# Fitting an antibody to a Fur family regulator

How can one antibody surface accommodate charged arginines, an acidic loop and small hydrophobic side chains all at once? That is the problem posed by this site on a Fur family transcriptional regulator from Microbispora.

Target sequence, possibly a single domain: MAGEAGTRMREAGLRVTRPRVAVIGALEAMRGHHTADEVHAHLARNDVALPRTSVYNSLTALADAGLVMRADVGRGAIVYEVAETWHHHFVCGRCGGVSDVACLAGARPCLTPGEDVGAVDEAQVVFRGTCRRCLDADGGGDTAHEH

Starting antibody Fv: VH: QVQLQESGPGLVAPSQSLSITCTVSGFSLTDYSVNWVRQPPGKGLEWLGMISYSGSTYYNSALKSRLSISKDNSKSQVFLKMNSLHTDDTARYYCARSEAGSMDYWGQGTTVTVSS VL: DIVLTQSPASLSASVGETVTITCRASGNVHNQLAWYQQKQGKSPQLLVYYADLLEDGVPSRFSGSGSGTQYSLKINSLQPDDFGSYYCQHFNNGHTFGGGTKLEIK

Computed backbone of the complex, before any changes:
Amino acid sequence: MAGEAGTRMREAGLRVTRPRVAVIGALEAMRGHHTADEVHAHLARNDVALPRTSVYNSLTALADAGLVMRADVGRGAIVYEVAETWHHHFVCGRCGGVSDVACLAGARPCLTPGEDVGAVDEAQVVFRGTCRRCLDADGGGDTAHEH
Amino acid sequence: QVQLQESGPGLVAPSQSLSITCTVSGFSLTDYSVNWVRQPPGKGLEWLGMISYSGSTYYNSALKSRLSISKDNSKSQVFLKMNSLHTDDTARYYCARSEAGSMDYWGQGTTVTVSS
Amino acid sequence: DIVLTQSPASLSASVGETVTITCRASGNVHNQLAWYQQKQGKSPQLLVYYADLLEDGVPSRFSGSGSGTQYSLKINSLQPDDFGSYYCQHFNNGHTFGGGTKLEIK
């Protein structure tokens, strides 16, 4: 848990700090995909009080070190999750739900920009559409789906 | 460098109130929480309460009715007030900075004796 | 409120020995537990945070472990400077210290 996260941080060249341990612990406990504000609120509810800037800086450092995945899901929404295996994301245009999509190729897509844009650190694939749950709810009328 | 220093009255009579000031330097009270901890002579540590970076206060439930913690961010000062003193409140009183729950820097403490 | 029970309350050991101090919580503290050392006449010093992470500058002969309700501090190869009192403290929906363990030279 915390000791395991500390080992991973050191192996990635990242200094172990109390905010970073608290933030990755919160993501592990919450599971799934969360915004920085949701992480901040979770920590506040559990009496692990950190300033909002400390939470944002920790998420950034953890994501840059590869210990947390960061996904831009559109409309200014950045979500974070604990990185276990590399995968893609699906974003439902109707409910806003974010889910993991396995990479069927078995490796990162080999994508090189067609022009010299600089040093590329990451590439992500985001699928956007209508999730199965929202599609099923279209036929139900008064039975609203939950997000 | 981070420092905390407690300043208190030394000797106080029973039934009176105790006021202790913690003056901090090397960090901002808007970035860290400050805790109050006491230690009676020859005994263990007892957590009294905390004021968070945001100003929220938390108290030891057994002592809550007698405790008040406040701060002045611009003066870098945290204040402990304890009412209705007993001789059992004789102790060394510490302030300690914390971040995410752990107290990494402590003051030297100030001894308060409650005696008639 | 969560109560922390430290054992033993006191312990005598020789330089070079390995000792273990335990801290049992009355409810799950979710690794939000710290260990402090207090030498005679001095303020406490943080040794371990989040159950098993060493504070900067703490010798690697100190190690924390545990989860849930059971936690331990282990000190390998005791040095003369290690004698003193040790306290566990949780910060899961409240804050309390254990009763302490006094480590004395044999």
């Amino acid at each position: 848990m915390a000791g395991e996260a500390g080992t991973r941080m050191r192996e990635a060249g990242l200094r172990v700090t109390r905010p970073r341990v608290a933030v990755i612990g919160a993501l592990e406990a919450m599971r799934g995909h969360h915004t920085a504000d949701e992480v901040h609120a979770h920590l506040a509810r559990n009496d692990v009080a950190l300033p909002r800037t400390s939470v944002y800086n920790s998420l950034t450092a953890l994501a840059d070190a590869g210990l947390v995945m960061r996904a831009d899901v559109g409309r200014g929404a950045i979500v974070y999750e604990v990185a276990e295996t590399w995968h893609h994301h699906f974003v439902c245009g109707r409910c806003g739900g974010v889910s993991d999509v396995a990479c069927l190729a078995g490796a990162r897509p080999c994508l090189t920009p067609g022009e010299d844009v600089g040093a590329v650190d990451e590439a992500q694939v985001v699928f956007r559409g209508t999730c199965r749950r929202c599609l099923d709810a279209d036929g139900g009328g008064d039975t609203a789906h939950e997000h | 460098q981070v420092q905390l220093q407690e300043s208190g009255p030394g000797l106080v009579a029973p039934s009176q109130s105790l006021s202790i000031t913690c003056t901090v330097s090397g960090f901002s009270l808007t970035d860290y929480s400050v805790n109050w901890v006491r230690q009676p002579p020859g005994k263990g540590l007892e957590w009294l309460g905390m004021i968070s970076y945001s100003g929220s206060t938390y108290y030891n439930s057994a002592l809550k009715s007698r405790l008040s913690i406040s701060k002045d961010n611009s003066k870098s000062q945290v204040f402990l007030k304890m009412n209705s003193l007993h001789t059992d409140d004789t102790a060394r009183y510490y302030c300690a900075r914390s971040e995410a729950g752990s107290m990494d820097y402590w003051g030297q403490g100030t001894t308060v004796t409650v005696s008639s | 409120d969560i109560v922390l029970t430290q054992s033993p309350a006191s312990l005598s050991a020789s330089v070079g020995e390995t000792v273990t101090i335990t801290c049992r919580a009355s409810g799950n503290v979710h690794n939000q537990l710290a260990w402090y050392q207090q030498k005679q006449g001095k303020s406490p010093q943080l040794l371990v945070y989040y159950a098993d992470l060493l504070e900067d500058g703490v010798p690697s002969r100190f190690s924390g472990s545990g989860s849930g309700t059971q936690y331990s501090l282990k000190i390998n190869s005791l040095q003369p400077d290690d004698f003193g009192s040790y306290y566990c403290q949780h910060f899961n929906n409240g804050h309390t210290f254990g009763g302490g363990t006094k480590l004395e030279i044999k």

All structures and outcomes here come from computation, not experiment. Residues are numbered sequentially along each chain, and binder residues are called heavy or light. Each variant is compared with the parent sequence, meaning the best design so far.

## Around target Arg18 and Pro51

Heavy Asp31 grazes target Pro51, and light Tyr49 rests against target Arg18. If we introduce heavy p.Asp31Phe/light p.Tyr49Lys, should we expect the binder to improve?

Result: No, expect a steep decline. No reliable binding arrangement emerges. Lysine may repel the arginine, but the two edits cannot be judged separately.

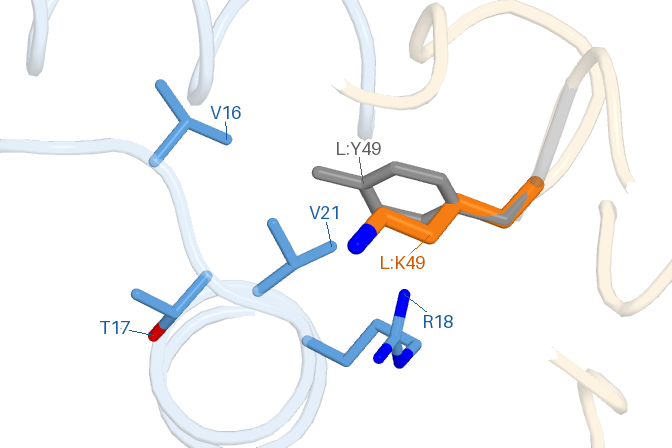
Light p.Tyr49Lys overlaid on the parent pose near target Val16, Thr17, Arg18 and Val21, with the old side chain gray, the new one orange and target residues blue. Dashes in these pictures mark polar contacts in a single prediction; the text follows the consensus of the predictions, so the two can differ.

Heavy Ala100 also lies against target Arg18. Is heavy p.Ala100Phe tolerated without loss of affinity?

Result: No, much affinity is predicted to be lost. The complex becomes uncertain, perhaps because a ring cannot fit where a methyl group sits.

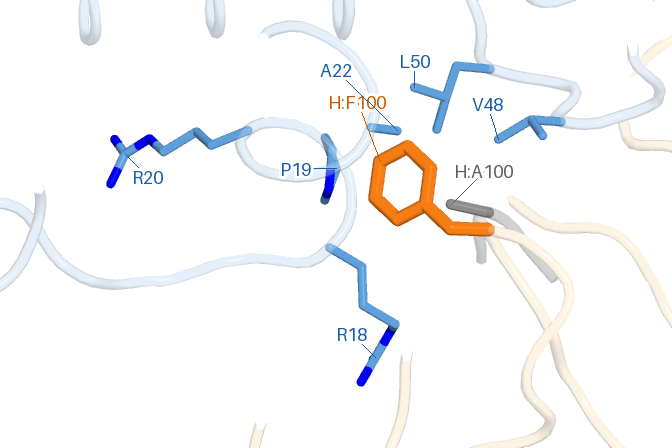
Heavy p.Ala100Phe overlaid on the parent pose near target Arg18, Pro19 and Leu50.

Heavy Tyr53, in CDR-H2, covers target Ala49, Leu50 and Pro51 and hydrogen-bonds to the Leu50 backbone. What does heavy p.Tyr53Trp do to affinity?

Result: It sharply reduces predicted affinity. The antibody has no dependable placement, and the larger indole may crowd the loop.

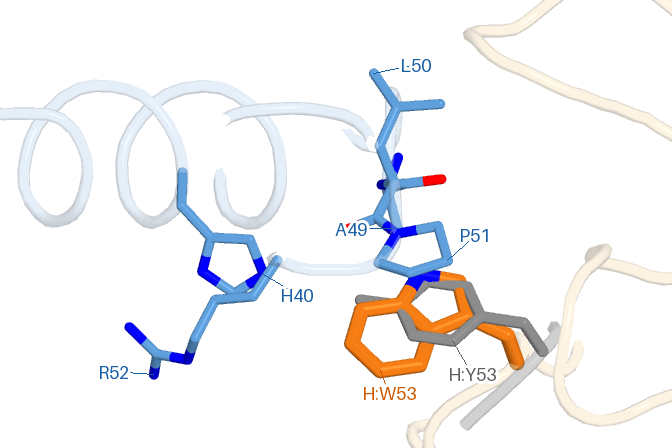
Heavy p.Tyr53Trp with target Ala49, Leu50 and Pro51.

What happens to binding in the heavy p.Tyr53Lys variant, which replaces that same loop-covering tyrosine?

Result: It likely falls a long way. Again the pose is unresolved. A flexible, charged chain is probably a poor partner for these nonpolar residues.

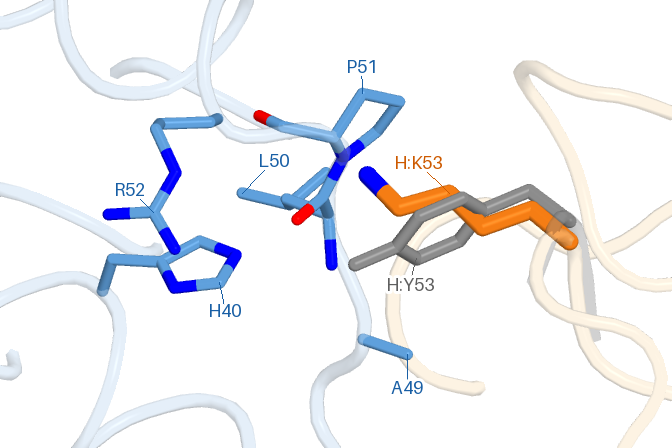
Heavy p.Tyr53Lys overlaid on the parent pose near target Ala49, Leu50 and Pro51.

## The charged cluster and CDR-L3

Light Glu55 forms a salt bridge with target Arg18. What outcome should we expect from light p.Glu55Arg?

Result: Binding is likely impaired relative to the parent sequence. The model cannot settle on a complex, plausibly because attraction has become repulsion.

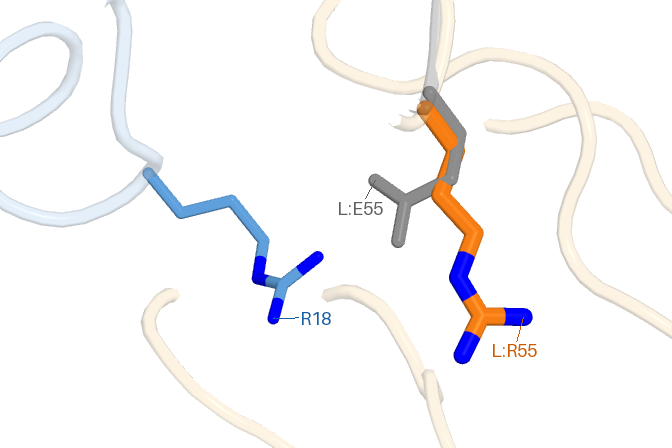
Light p.Glu55Arg with target Arg18.

Heavy Asp104 both touches target Arg18 and pairs with its charge. If we introduce heavy p.Asp104Asn, should the binder improve?

Result: No, expect no meaningful change. Asn104 keeps the contact without the salt bridge, and heavy Glu99 loses its bridge too. Heavy Arg97 no longer sits close to the like-charged Arg18, and heavy Tyr58 and light His95 meet target Asp47, which may compensate. The parent sequence stays.

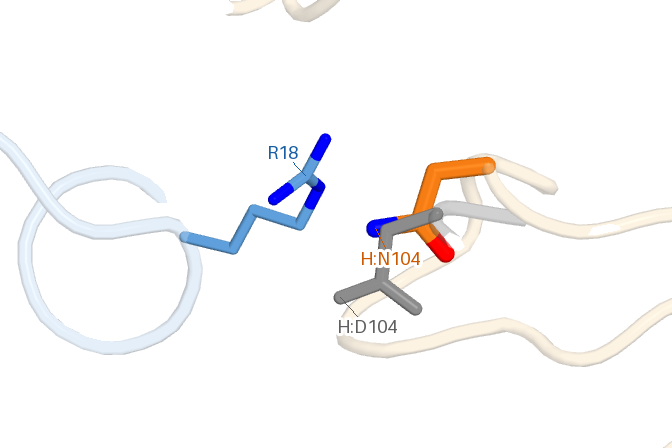
Heavy p.Asp104Asn with target Arg18.

Is heavy p.Asp104Lys, replacing the same partner of target Arg18, tolerated without loss of affinity?

Result: No, the predicted loss is large, and no credible pose remains. This position apparently accepts a neutral residue of similar shape, but not a long, positive one.

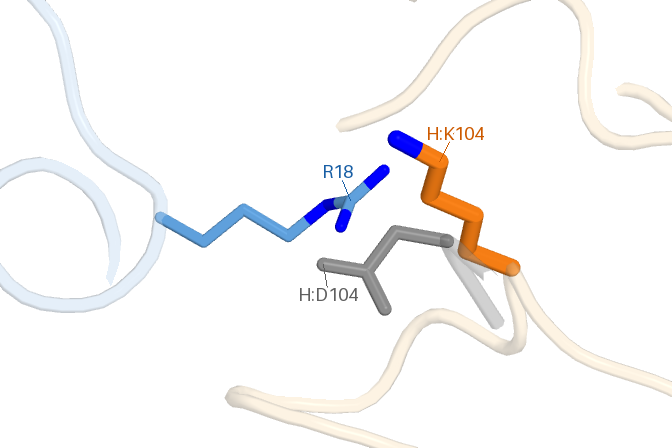
Heavy p.Asp104Lys with target Arg18.

Light Asn93, in CDR-L3, only brushes target Asp47. What does light p.Asn93Gly do to affinity?

Result: It leaves predicted affinity about the same. Glycine skims target Asn46 and Asp47, while light Phe91 gains contact with target Val48. The asparagine side chain seems to contribute little, and the edit is not kept.

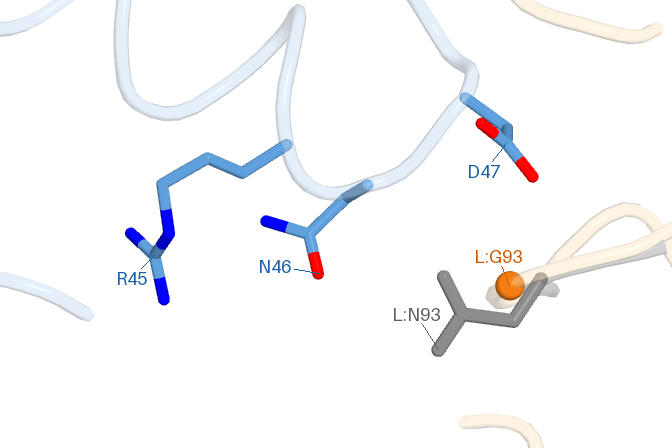
Light p.Asn93Gly with target Arg45, Asn46 and Asp47.

Heavy Glu99, in CDR-H3, makes a salt bridge with target Arg18 and leans on target Pro19. What happens to binding in the heavy p.Glu99Arg variant?

Result: It likely drops steeply. No trustworthy complex forms in the model, consistent with a bulky positive group clashing with Arg18.

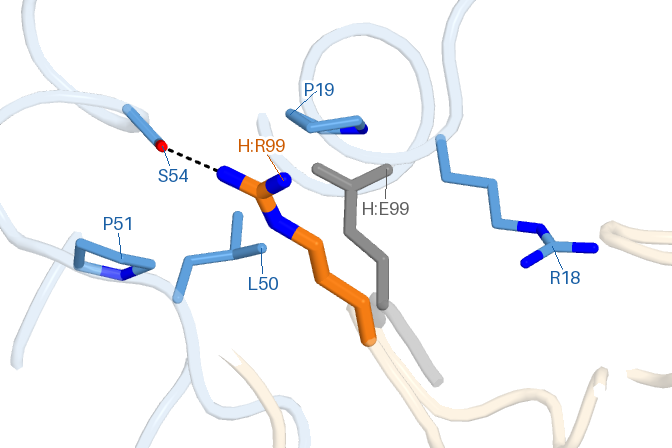
Heavy p.Glu99Arg with target Arg18 and Pro19.

## Along the target loop from Asn46 to Pro51

Neither heavy Ser28 nor heavy Tyr58 touches the target consistently. What outcome should we expect from heavy p.Ser28Pro/p.Tyr58Val?

Result: Binding is likely improved, and this variant becomes the parent sequence. Neither new residue makes a steady contact, but light Phe91 now meets target Val48 and light His95 meets target Asp47. The effect may be indirect, through loop shape, and neither edit can be credited alone.

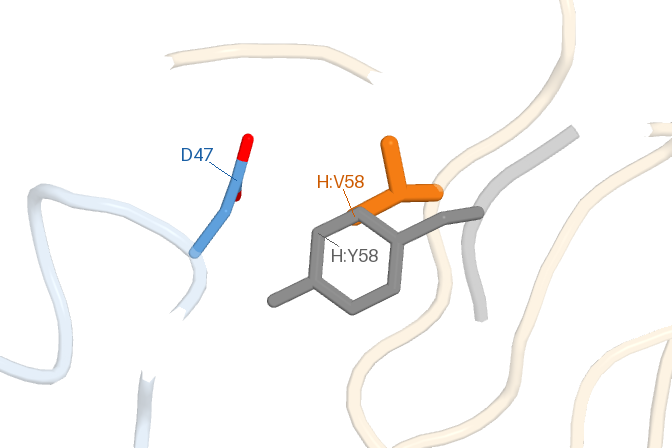
Heavy p.Tyr58Val with target Asp47.

Light His95 now sits against target Asp47. If we introduce light p.His95Tyr, should we expect an improvement?

Result: No, expect little change. Tyrosine hydrogen-bonds to the Asp47 backbone, apparently an even trade for the histidine contact. His95 stays.

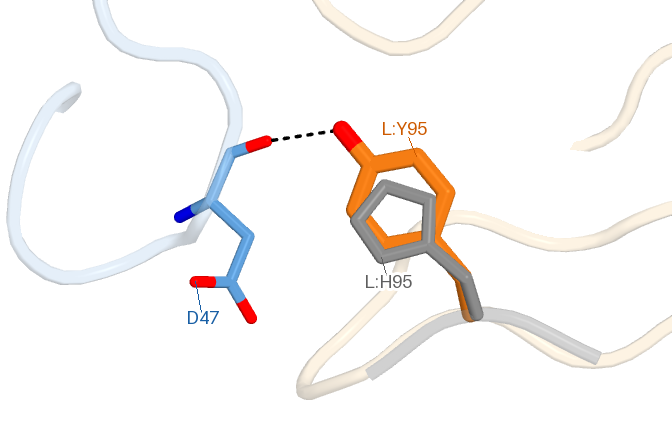
Light p.His95Tyr with target Asp47.

Light Phe91 rests on target Val48. Is light p.Phe91Tyr tolerated without loss of affinity?

Result: Yes, and predicted affinity even improves, so the edit is carried forward. Tyr91 itself only grazes target Asn46 and Val48. Heavy Met50 and Val58 gain contact with target Asp47, and light Asn31 with target Ala2.

Meanwhile, target Arg18 loses its bridge to heavy Glu99 and its contact with heavy Ala100, and light Gly94 loses a backbone hydrogen bond to target Asp47. The added hydroxyl may reseat the interface, though these mixed changes do not clearly explain the gain.

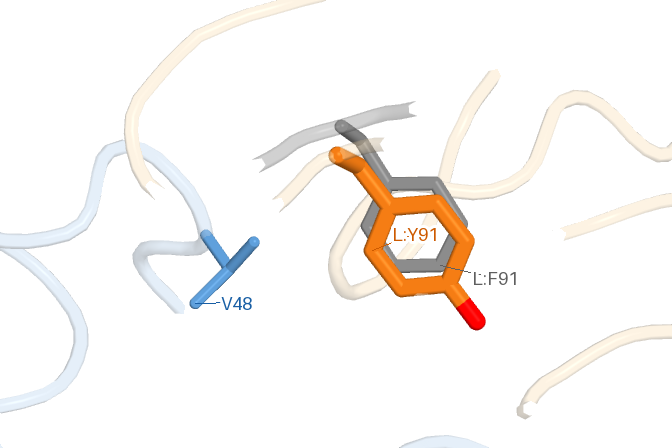
Light p.Phe91Tyr with target Val48.

Heavy Tyr53 still covers target Ala49 to Pro51, and now hydrogen-bonds to target His40 as well as the Leu50 backbone. What does heavy p.Tyr53Val do to affinity?

Result: It raises predicted affinity, giving a new parent sequence. Valine gives up both hydrogen bonds but keeps contact with Ala49 and Pro51, and the bridge from heavy Glu99 to target Arg18 returns. Considering the tryptophan and lysine variants, made on an earlier parent, a compact nonpolar group seems to let this loop sit more comfortably.

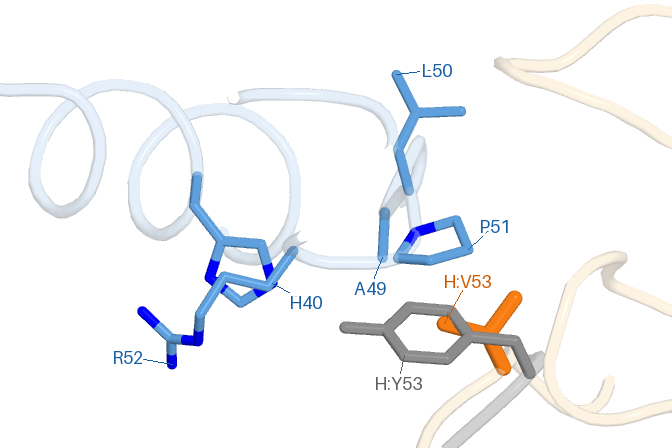
Heavy p.Tyr53Val with target His40, Ala49, Leu50 and Pro51.

## The target helices and the interface rim

Light Tyr50, in CDR-L2, lies across target Ala2 and Val21. What happens to binding in the light p.Tyr50Arg variant?

Result: It likely stays put. Arginine keeps only the Val21 contact, perhaps using its hydrocarbon stem in place of the ring. Tyr50 is retained.

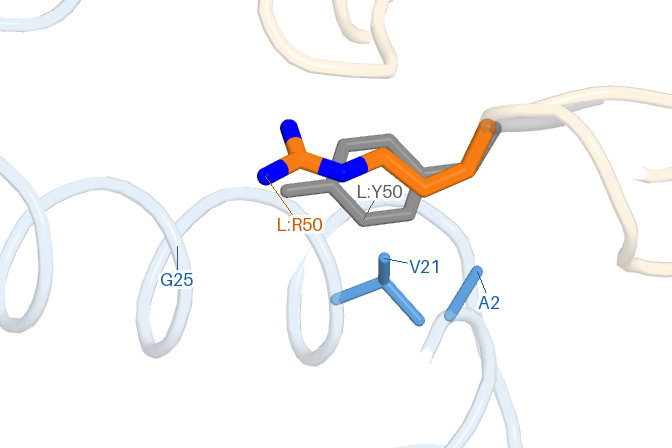
Light p.Tyr50Arg with target Ala2, Val21 and Gly25.

Heavy Glu99 touches target Arg18 and Pro19 and bridges to the arginine, while light Asn93 skims target Arg45, Asn46 and Asp47. What outcome should we expect from heavy p.Glu99Asp/light p.Asn93Glu?

Result: Binding is likely much impaired, with no well-defined complex. Aspartate may be too short to fill glutamate's place, or Glu93 may repel target Asp47. The paired edits leave this open.

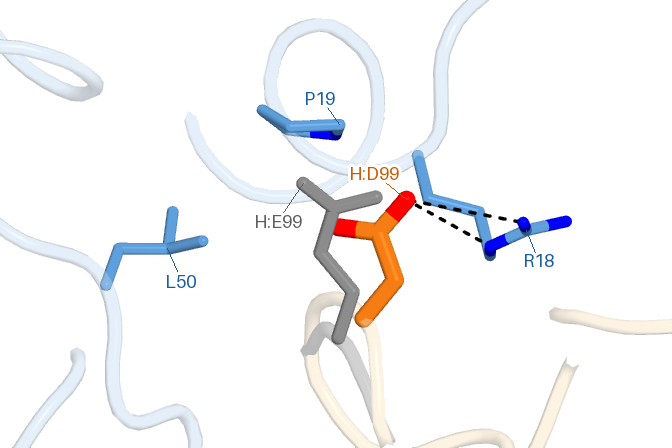
Heavy p.Glu99Asp with target Arg18, Pro19 and Leu50.

## The whole interface

The best design carries heavy p.Ser28Pro/p.Tyr53Val/p.Tyr58Val and light p.Phe91Tyr. It is predicted to bind far better than the starting antibody, with a confidently modelled interface.

Final sequence: VH: QVQLQESGPGLVAPSQSLSITCTVSGFPLTDYSVNWVRQPPGKGLEWLGMISVSGSTVYNSALKSRLSISKDNSKSQVFLKMNSLHTDDTARYYCARSEAGSMDYWGQGTTVTVSS VL: DIVLTQSPASLSASVGETVTITCRASGNVHNQLAWYQQKQGKSPQLLVYYADLLEDGVPSRFSGSGSGTQYSLKINSLQPDDFGSYYCQHYNNGHTFGGGTKLEIK

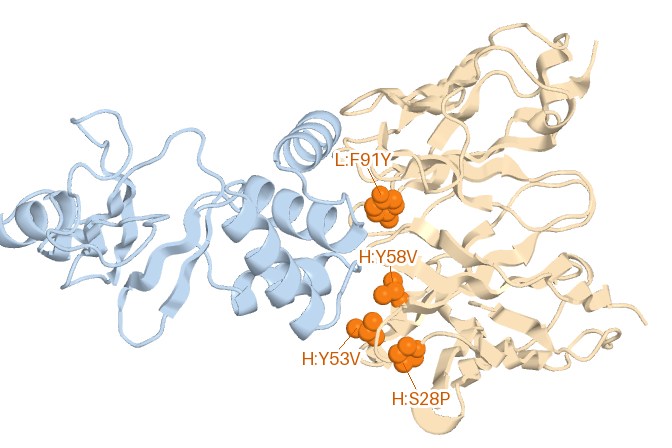
The final complex, with the target pale blue, the binder pale orange and side chains that differ from the start shown as orange spheres.

So what does this target want? Around target Arg18, the predictions favor acidic partners at heavy 99, heavy 104 and light 55, with light Tyr49 alongside. Not every salt bridge is essential, since asparagine is tolerated at heavy 104, but a positive side chain is disfavored at all three positions. So is a bulky ring at heavy 100.

Against target Ala49 and Pro51, they favor compact, nonpolar valine at heavy 53, and argue against tryptophan or lysine. Heavy Met50 and Val58 flank target Asp47, and tyrosine is preferred to phenylalanine at light 91. Heavy Pro28 and Val58 are supported only as a pair.

Light Tyr50 and Leu53 cover target Val21, and light Asp52 hydrogen-bonds to the target Gly3 backbone. Light 50, 93 and 95 each tolerate a substitution without gain. Overall, the predictions favor a close fit along the target loop and no added positive charge beside Arg18.